# Designing an antibody Fv against a bacterial PC4 domain protein

The site on this target, a bacterial transcriptional coactivator p15 (PC4) C-terminal domain-containing protein, mixes charged and nonpolar side chains across strands, a loop and a helical face. A binder has to cover hydrophobic surface while giving nearby charges either a partner or access to water.

Target sequence: MEPIMEKQKEKPVHEIRLGRIKAVIWGNETDNGGFRHNVQIRRIYKDGDEWKQSDSFGRDDLPLVAKVADMAHTWIHERLQDKV

Starting Fv: VH: EVQLVQSGAEVKKPGSSVKVSCKASGGTFSSFIFSWVRQAPGQGLEWMGVINANDGNTNYAQKFQGRVTITADESTSTAYMELSSLRSEDTAVYYCARIDTSTISPDEYAYWGQGTLVTVSS VL: NFMLTQPHSVSESPGKTVTISCTRSSGSILENFVQWYQQRPGSAPTTVIYDDDERASGVPDRFSGSIDSSSNSASLTISGLKTEDEADYYCQSFDFNKFYMVFGGGTKLTVL

The predicted pose of the binder on its target:
Amino acid sequence: MEPIMEKQKEKPVHEIRLGRIKAVIWGNETDNGGFRHNVQIRRIYKDGDEWKQSDSFGRDDLPLVAKVADMAHTWIHERLQDKV
Amino acid sequence: EVQLVQSGAEVKKPGSSVKVSCKASGGTFSSFIFSWVRQAPGQGLEWMGVINANDGNTNYAQKFQGRVTITADESTSTAYMELSSLRSEDTAVYYCARIDTSTISPDEYAYWGQGTLVTVSS
Amino acid sequence: NFMLTQPHSVSESPGKTVTISCTRSSGSILENFVQWYQQRPGSAPTTVIYDDDERASGVPDRFSGSIDSSSNSASLTISGLKTEDEADYYCQSFDFNKFYMVFGGGTKLTVL
């Protein structure tokens, strides 16, 4: 029987936000019993009363993108060491 | 429950230094940004500087550049502000404020310490 | 760097509505989220509004924040004024890119 591919509605394992730039960190077990983190980086903004996200960045967003990416990398590295 | 507890009031002589502590409880210290803000008697809030506890990166208001040093110690969950070459016009209440960069935390907005009165008198 | 300008004082009667303005001197008000702090006499500031229009925990819904990009300003609006609302109010922006804070000069609200 082939495994049923199911996209679970999960919360991220961590989030990092600097102003309008957010990094969302996801964690999943792999087929080999390992563990993988994936990172999404977004610009957040309001449209009326609703929060929205974009994966496009302006020039002045990019230093924050770099910073949240570095912070996310550090967070993941520390978690992998804890598993050892 | 987030709390910031600052060190007690101090009386200092001109030309000396003061180091104010701000102990944070709750949350993950390495996700915090600490800002130091002072308020002279009858005056508004004056930003002094900021530190990202994640990497120790700091920035200081131009007025205090060269006189202020802001540090963070993860092992004690404490941020510090040191102001040197004190003058009578440095008499103020000194506040720390904390922003949590983790959006999983329920405490996304700034929390303030109780304030530390520093009096500089001859 | 930019400045945030607030009126020095405002006053209004209990039960009425007051609006405190916060005007940004250069660059767009939309570049950085605006926070609002309340400071009662003898006390530390506390957050009432963050991220332009979000209320901090325990803040009643008669407090609201808004942004007006055409006047390059933020506003704190307090409806149904109560005597306990008498305080100093500060707006603040944090430029995370340049890593600095800007505070408005503060507004004394008197409830008569």

All structures and binding changes here are computed predictions, not measurements. Numbering is sequential along each chain; binder residues carry VH or VL, and unprefixed residues are the target's. Each mutant is built on and compared with the template, the best design so far.

1. Assuming the binder acquires VL Phe33 to Gln, the complex is predicted to be less stable. The phenylalanine lies against Gly19, Arg20 and Trp51, whereas glutamine reaches only the first two. VL Asp51 also loses its packing with Trp51, and VL Asp53 with Lys46, suggesting that the ring helps seat its neighbours.

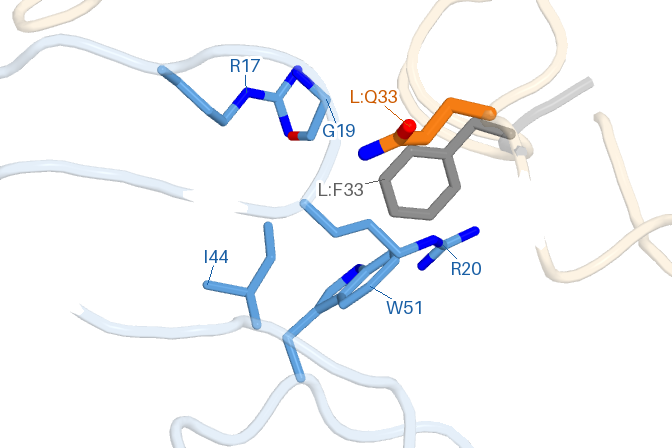
VL Phe33 to Gln, with the old side chain gray, the new one orange, and target Arg17, Gly19, Arg20, Ile44 and Trp51 blue. Throughout, dashed lines are the polar contacts of just the one model drawn; the text goes by what most predictions agree on, which may be fewer bonds.

2. As for VH Asp55 to Asn, VH Thr101 to Ser and VL Phe33 to Leu, the binder is predicted to bind far worse. In the template, these positions supply, respectively, a salt bridge to Lys67, contacts with Arg17 and Leu18, and the ring against Trp51. The mutant cannot be placed reliably, so its contacts are unknown and no single mutation can be blamed.

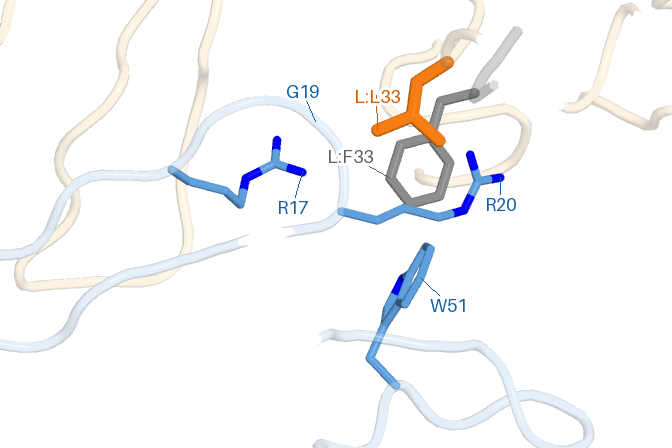
VL Phe33 to Leu, with target Arg17, Gly19, Arg20 and Trp51.

3. Adding VH Asn54 to Tyr is expected to make binding tighter. Asparagine touches only Met71, while tyrosine spreads across Lys67, Asp70, Met71 and Thr74 and hydrogen-bonds to Asp70 and Thr74. Covering more of the helix with a larger, less polar side chain probably explains the gain. This mutant becomes the template.

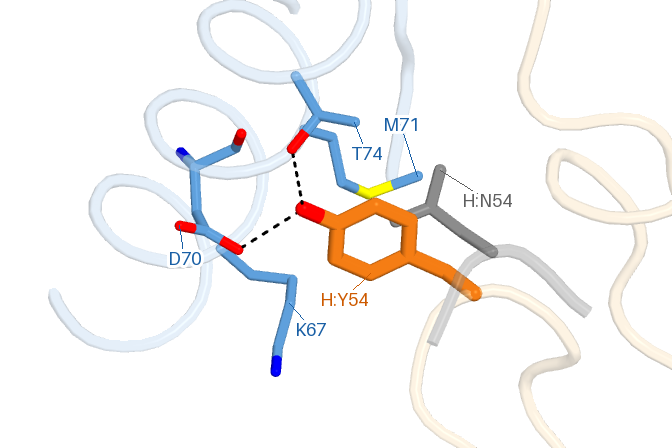
VH Asn54 to Tyr, with target Lys67, Asp70, Met71 and Thr74.

4. If the binder acquires VL Phe96 to Asn, the modelled complex is less stable. Asparagine keeps the Leu64 contact and hydrogen-bonds to the Asp60 backbone, but gives up Leu18 and Gly19. VL Asn97 loses its own bond to that backbone, and VL Glu31 approaches the like-charged Asp60. In this setting, the new bond seems a poor trade for the lost packing.

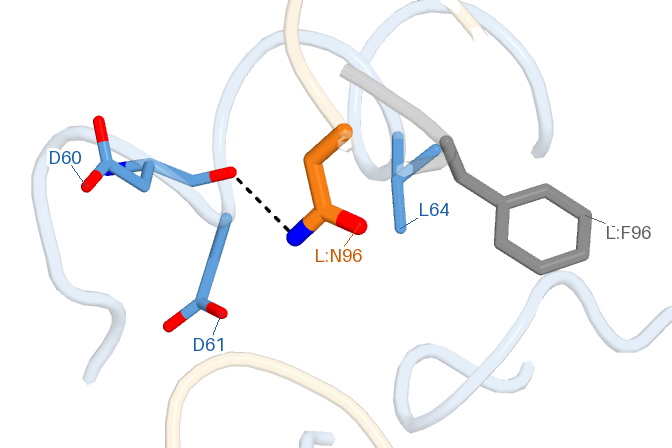
VL Phe96 to Asn, with target Asp60, Asp61 and Leu64 and the old binder overlaid on the new pose.

5. As for VH Ser30 to Arg, predicted binding ends up about the same. Serine has no lasting contact, and arginine forms a salt bridge with Glu78, while VH Thr103 loses a backbone hydrogen bond to Glu15. The changes may cancel, or a peripheral ion pair may be worth little in water. The mutation is not kept.

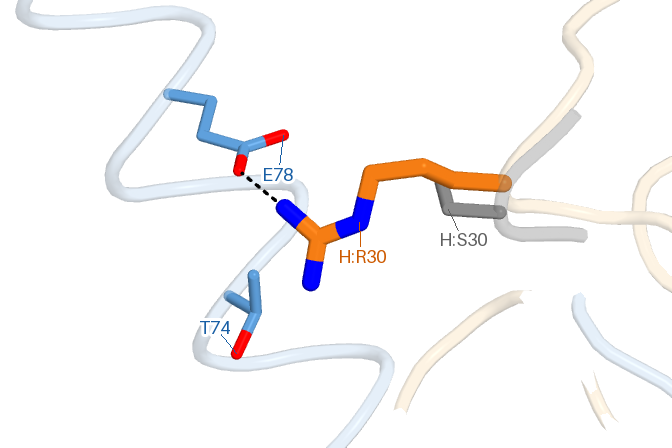
VH Ser30 to Arg, with target Thr74 and Glu78.

6. Adding VH Ser102 to Thr, VH Tyr109 to Arg and VL Phe96 to Asn is expected to weaken binding. The threonine, like the serine, hydrogen-bonds to His14, and adds packing with His14 and Ile16. Neither residue at VH 109 holds a steady contact. VL Asn96 trades Leu18, Gly19 and Leu64 for a hydrogen bond to Asp61, a plausible cost that this combination cannot isolate.

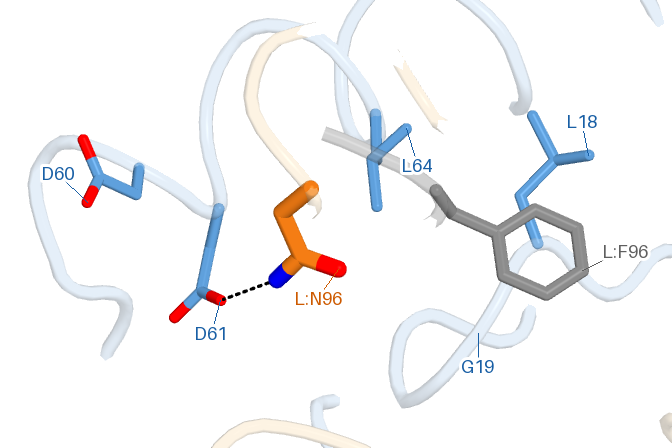
VL Phe96 to Asn, with target Leu18, Gly19, Asp60, Asp61 and Leu64.

7. Assuming the binder takes on VH Tyr54 to Trp, VH Thr101 to Arg and VH Thr103 to Lys, the complex is predicted to be far less stable. The template's tyrosine covers the helix, and its two threonines pair backbone to backbone with Arg17 and Glu15. No trustworthy pose emerges for the mutant, so repulsion between the new positive charges and Arg17 is only a guess.

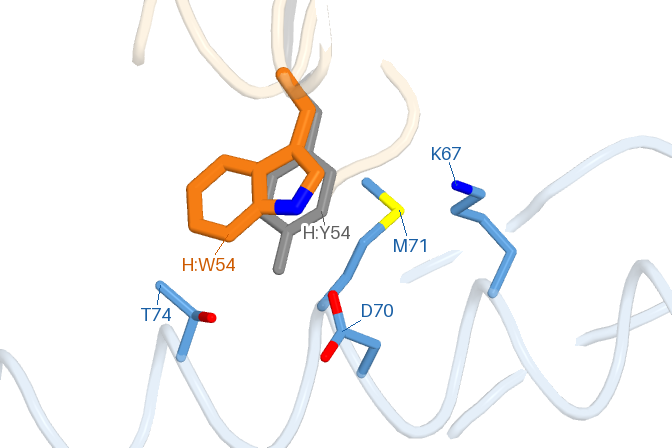
VH Tyr54 to Trp, overlaid on the template's pose, with target Lys67, Asp70, Met71 and Thr74.

8. As for VH Asn52 to Phe, VH Ser105 to Thr and VL Phe96 to Asn, the binder is predicted to bind better. VH Phe52 rests against Leu18 and Lys67, where asparagine has no steady partner, and VH 105 stays out of contact. VL Asn96 again leaves Leu18 and Gly19, keeps Leu64 and bonds to the Asp60 backbone. VH Tyr54 gains a hydrogen bond to Lys67 but loses those to Thr74 and the Asp60 backbone. Since the VL mutation alone is unfavourable, the new ring may compensate by covering Leu18, though its effect is not isolated. All three mutations enter the template.

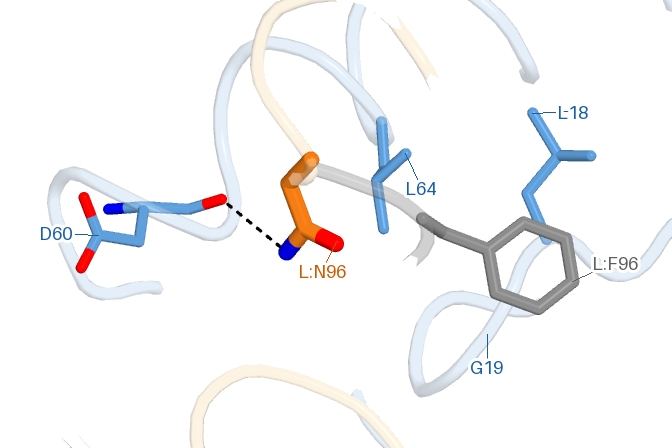
VL Phe96 to Asn, with target Leu18, Gly19, Asp60 and Leu64.

9. Adding VH Ser102 to Lys, VH Tyr109 to Arg and VL Leu30 to Lys makes computed binding weaker. VH Lys102 leans on His14, which serine only grazes, VH Arg109 loses a faint contact with Arg17, and VL 30 keeps its backbone bond to Arg20. These contacts explain little, but extra positive charge may be unwelcome near the target's arginines.

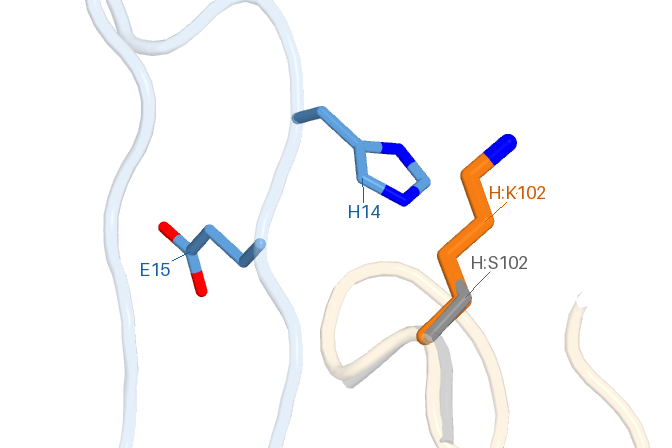
VH Ser102 to Lys, with target His14 and Glu15.

10. If the binder acquires VH Ser102 to Gly, the modelled complex is about as stable as before. Both residues brush His14 and Glu15, glycine also skims Ile16, and VH Thr101 regains contact with Leu18. The serine side chain seems to contribute little, and the template stays unchanged.

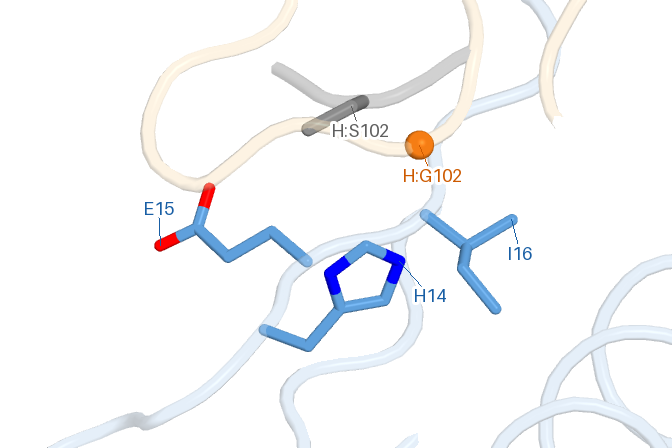
VH Ser102 to Gly, with target His14, Glu15 and Ile16.

11. As for VH Phe52 to Tyr, VH Asp55 to Phe and VL Phe33 to Leu, predicted binding ends up far worse. The original residues provide, in turn, packing with Leu18 and Lys67, a salt bridge to Lys67, and cover for Gly19, Arg20, Ile44 and Trp51. The new pose is too uncertain to read. Mutant 2 also alters VH 55 and VL 33, which casts suspicion on both without separating them.

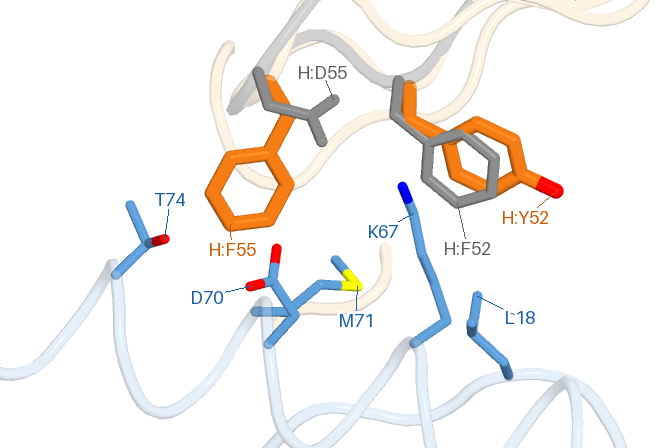
VH Asp55 to Phe and VH Phe52 to Tyr, overlaid on the template's pose, with target Leu18, Lys67, Asp70, Met71 and Thr74.

12. Adding VL Phe33 to Asp, VL Asp53 to Trp and VL Asn96 to Met is expected to make binding much weaker. VL Asp33 replaces the ring's packing with salt bridges to Arg17, Arg20 and Lys46. VL Trp53 touches Lys46 and Asp49 but forfeits a salt bridge to Lys46, while VL Met96 exchanges the Asp60 bond for contact with Leu18 and Gly19. Burying charge costs hydration, so the new ion pairs may not repay the lost ring, though the other mutations could share the blame.

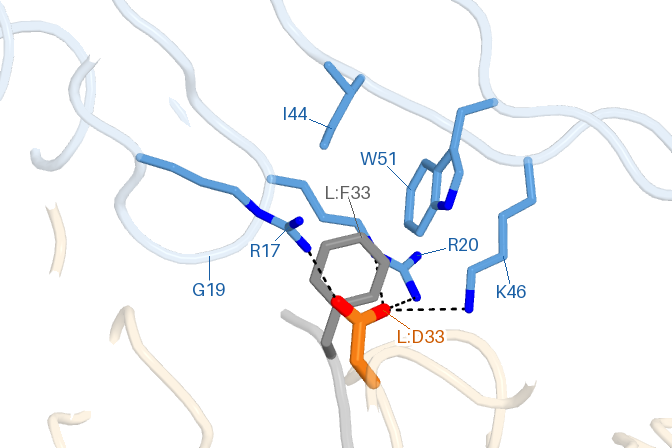
VL Phe33 to Asp, with target Arg17, Gly19, Arg20, Ile44, Lys46 and Trp51.

13. Assuming the binder acquires VH Phe52 to Gln, the complex is predicted to be less stable. Glutamine still meets Lys67 but leaves Leu18, and Lys67 loses both its hydrogen bond with VH Tyr54 and its salt bridge with VH Asp55. The ring probably both covers the leucine and holds the lysine near its polar partners.

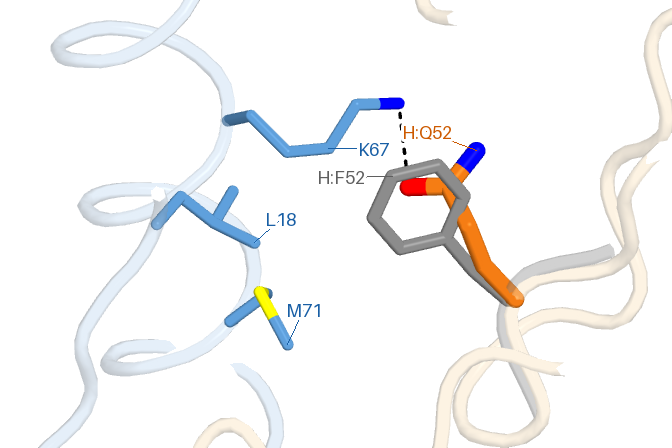
VH Phe52 to Gln, with target Leu18, Lys67 and Met71.

14. As for VH Thr101 to Phe, the binder is predicted to bind about as well as before. The backbone bond with Arg17 and the Met71 contact persist, and the ring adds Ile16. The main chain may matter more here than side-chain size. The template keeps threonine.

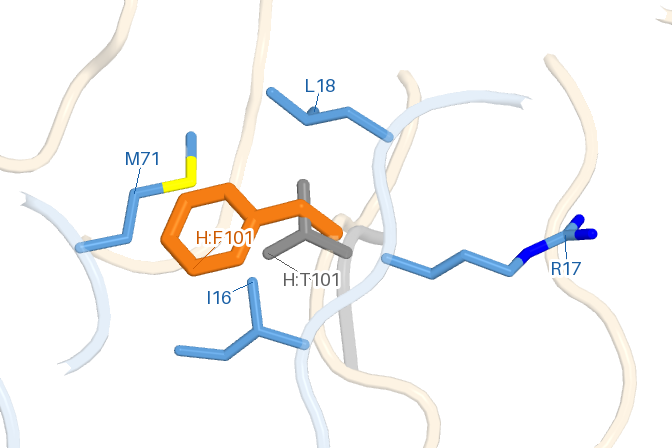
VH Thr101 to Phe, with target Ile16, Arg17, Leu18 and Met71.

15. Adding VH Ser102 to Pro is expected to weaken binding. Glancing contacts with His14 and Glu15 become equally faint ones with Glu15, Ile16 and Arg17, which does not explain the loss. Since glycine is tolerated, proline's rigid backbone may suit this loop poorly.

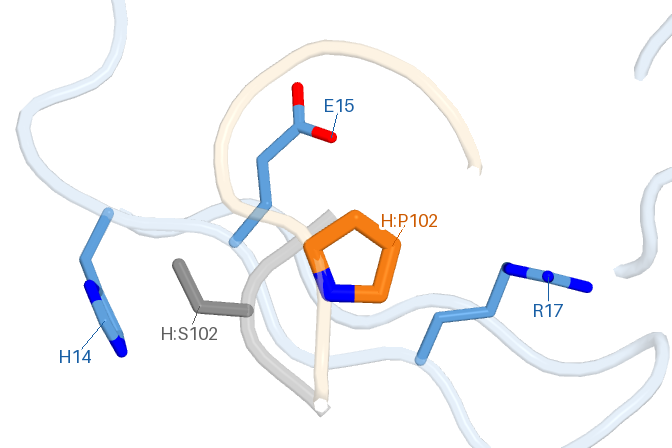
VH Ser102 to Pro, with target His14, Glu15 and Arg17.

16. If the binder acquires VL Glu54 to Val, the modelled complex is about as stable as before. The salt bridge to Lys46 disappears, and valine finds no lasting partner. VL Asp53 also pairs with that lysine, perhaps making a second acid redundant. The template keeps glutamate.

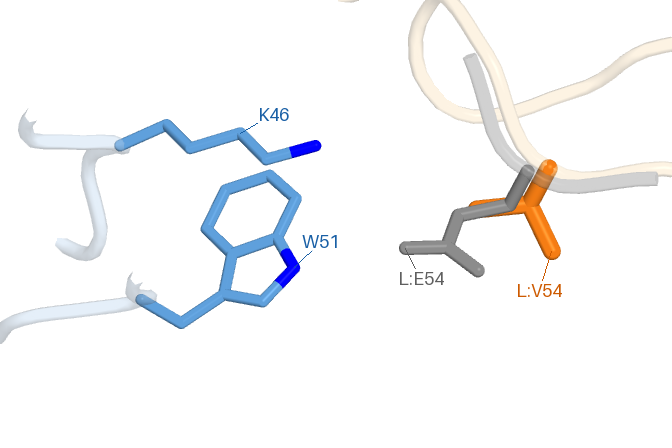
VL Glu54 to Val, with target Lys46 and Trp51.

17. As for VH Ile33 to Leu, predicted binding ends up much the same. Either isomer only grazes Leu18. VH Thr103 gains a backbone bond with Glu15 and VH Glu108 a salt bridge with Arg17, without evident benefit. The mutation is not carried forward.

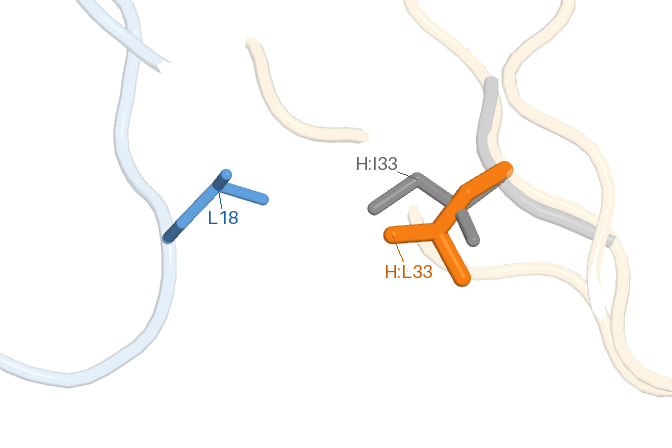
VH Ile33 to Leu, with target Leu18.

18. Adding VH Ile33 to Val, VH Tyr54 to Leu and VH Ser102 to Gly is expected to leave binding about the same. VH 33 and VH 102 remain marginal. VH Leu54 keeps Met71 and Thr74 but loses the packing and hydrogen bonds with Lys67 and Asp70, while VH Phe52 gains Met71. This hints that nonpolar cover matters more at VH 54 than hydrogen bonding, though the accompanying mutations could mask a cost. The template stands.

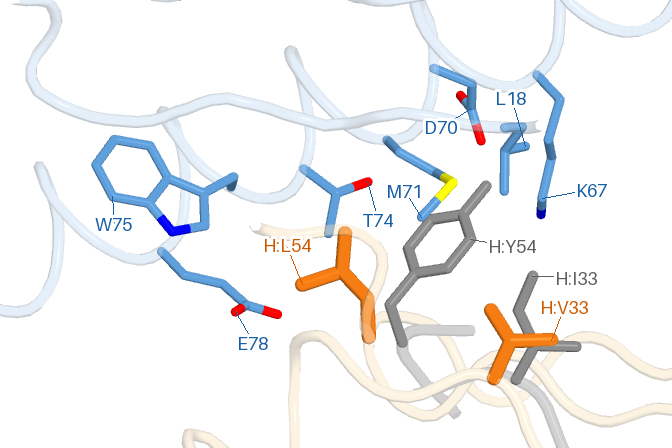
VH Tyr54 to Leu and VH Ile33 to Val, with target Leu18, Lys67, Asp70, Met71, Thr74, Trp75 and Glu78.

The best design overall is mutant 8, which carries VH Asn52 to Phe, VH Asn54 to Tyr, VH Ser105 to Thr and VL Phe96 to Asn. Its interface is modelled with confidence, and it is predicted to bind far better than the starting Fv.

Final Fv: VH: EVQLVQSGAEVKKPGSSVKVSCKASGGTFSSFIFSWVRQAPGQGLEWMGVIFAYDGNTNYAQKFQGRVTITADESTSTAYMELSSLRSEDTAVYYCARIDTSTITPDEYAYWGQGTLVTVSS VL: NFMLTQPHSVSESPGKTVTISCTRSSGSILENFVQWYQQRPGSAPTTVIYDDDERASGVPDRFSGSIDSSSNSASLTISGLKTEDEADYYCQSFDNNKFYMVFGGGTKLTVL

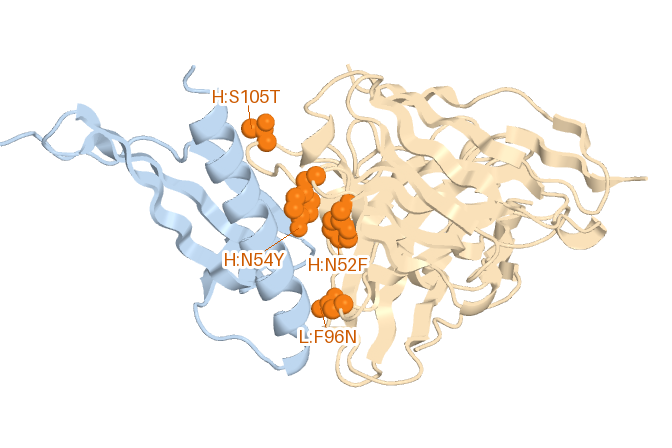
The final complex, with the target pale blue, the binder pale orange and side chains that differ from the start as orange spheres.

Against this target, the predictions favour large, mostly nonpolar side chains at three positions: phenylalanine at VL 33 against Gly19, Arg20, Ile44 and Trp51; phenylalanine at VH 52 against Leu18 and Lys67; and tyrosine, or possibly leucine, at VH 54 over Met71 and Thr74. At VL 96, asparagine appears in an improved design only alongside VH Phe52 and VH Thr105, which suggests keeping Leu18 well covered from one chain or the other.

Around these anchors, the favoured design pairs the VH 101 backbone with Arg17 and meets basic residues with acids: VH Asp55 with Lys67, VL Asp51 with Arg17, VL Asp52 with Arg20 and VL Asp53 with Lys46, although none of these acids is tested alone. The predictions disfavour polar replacements for the rings at VL 33 and VH 52, proline at VH 102, and combinations that add several positive charges in and around the third VH loop. Extra salt bridges alone bring no predicted gain, so preserving the hydrophobic packing comes first.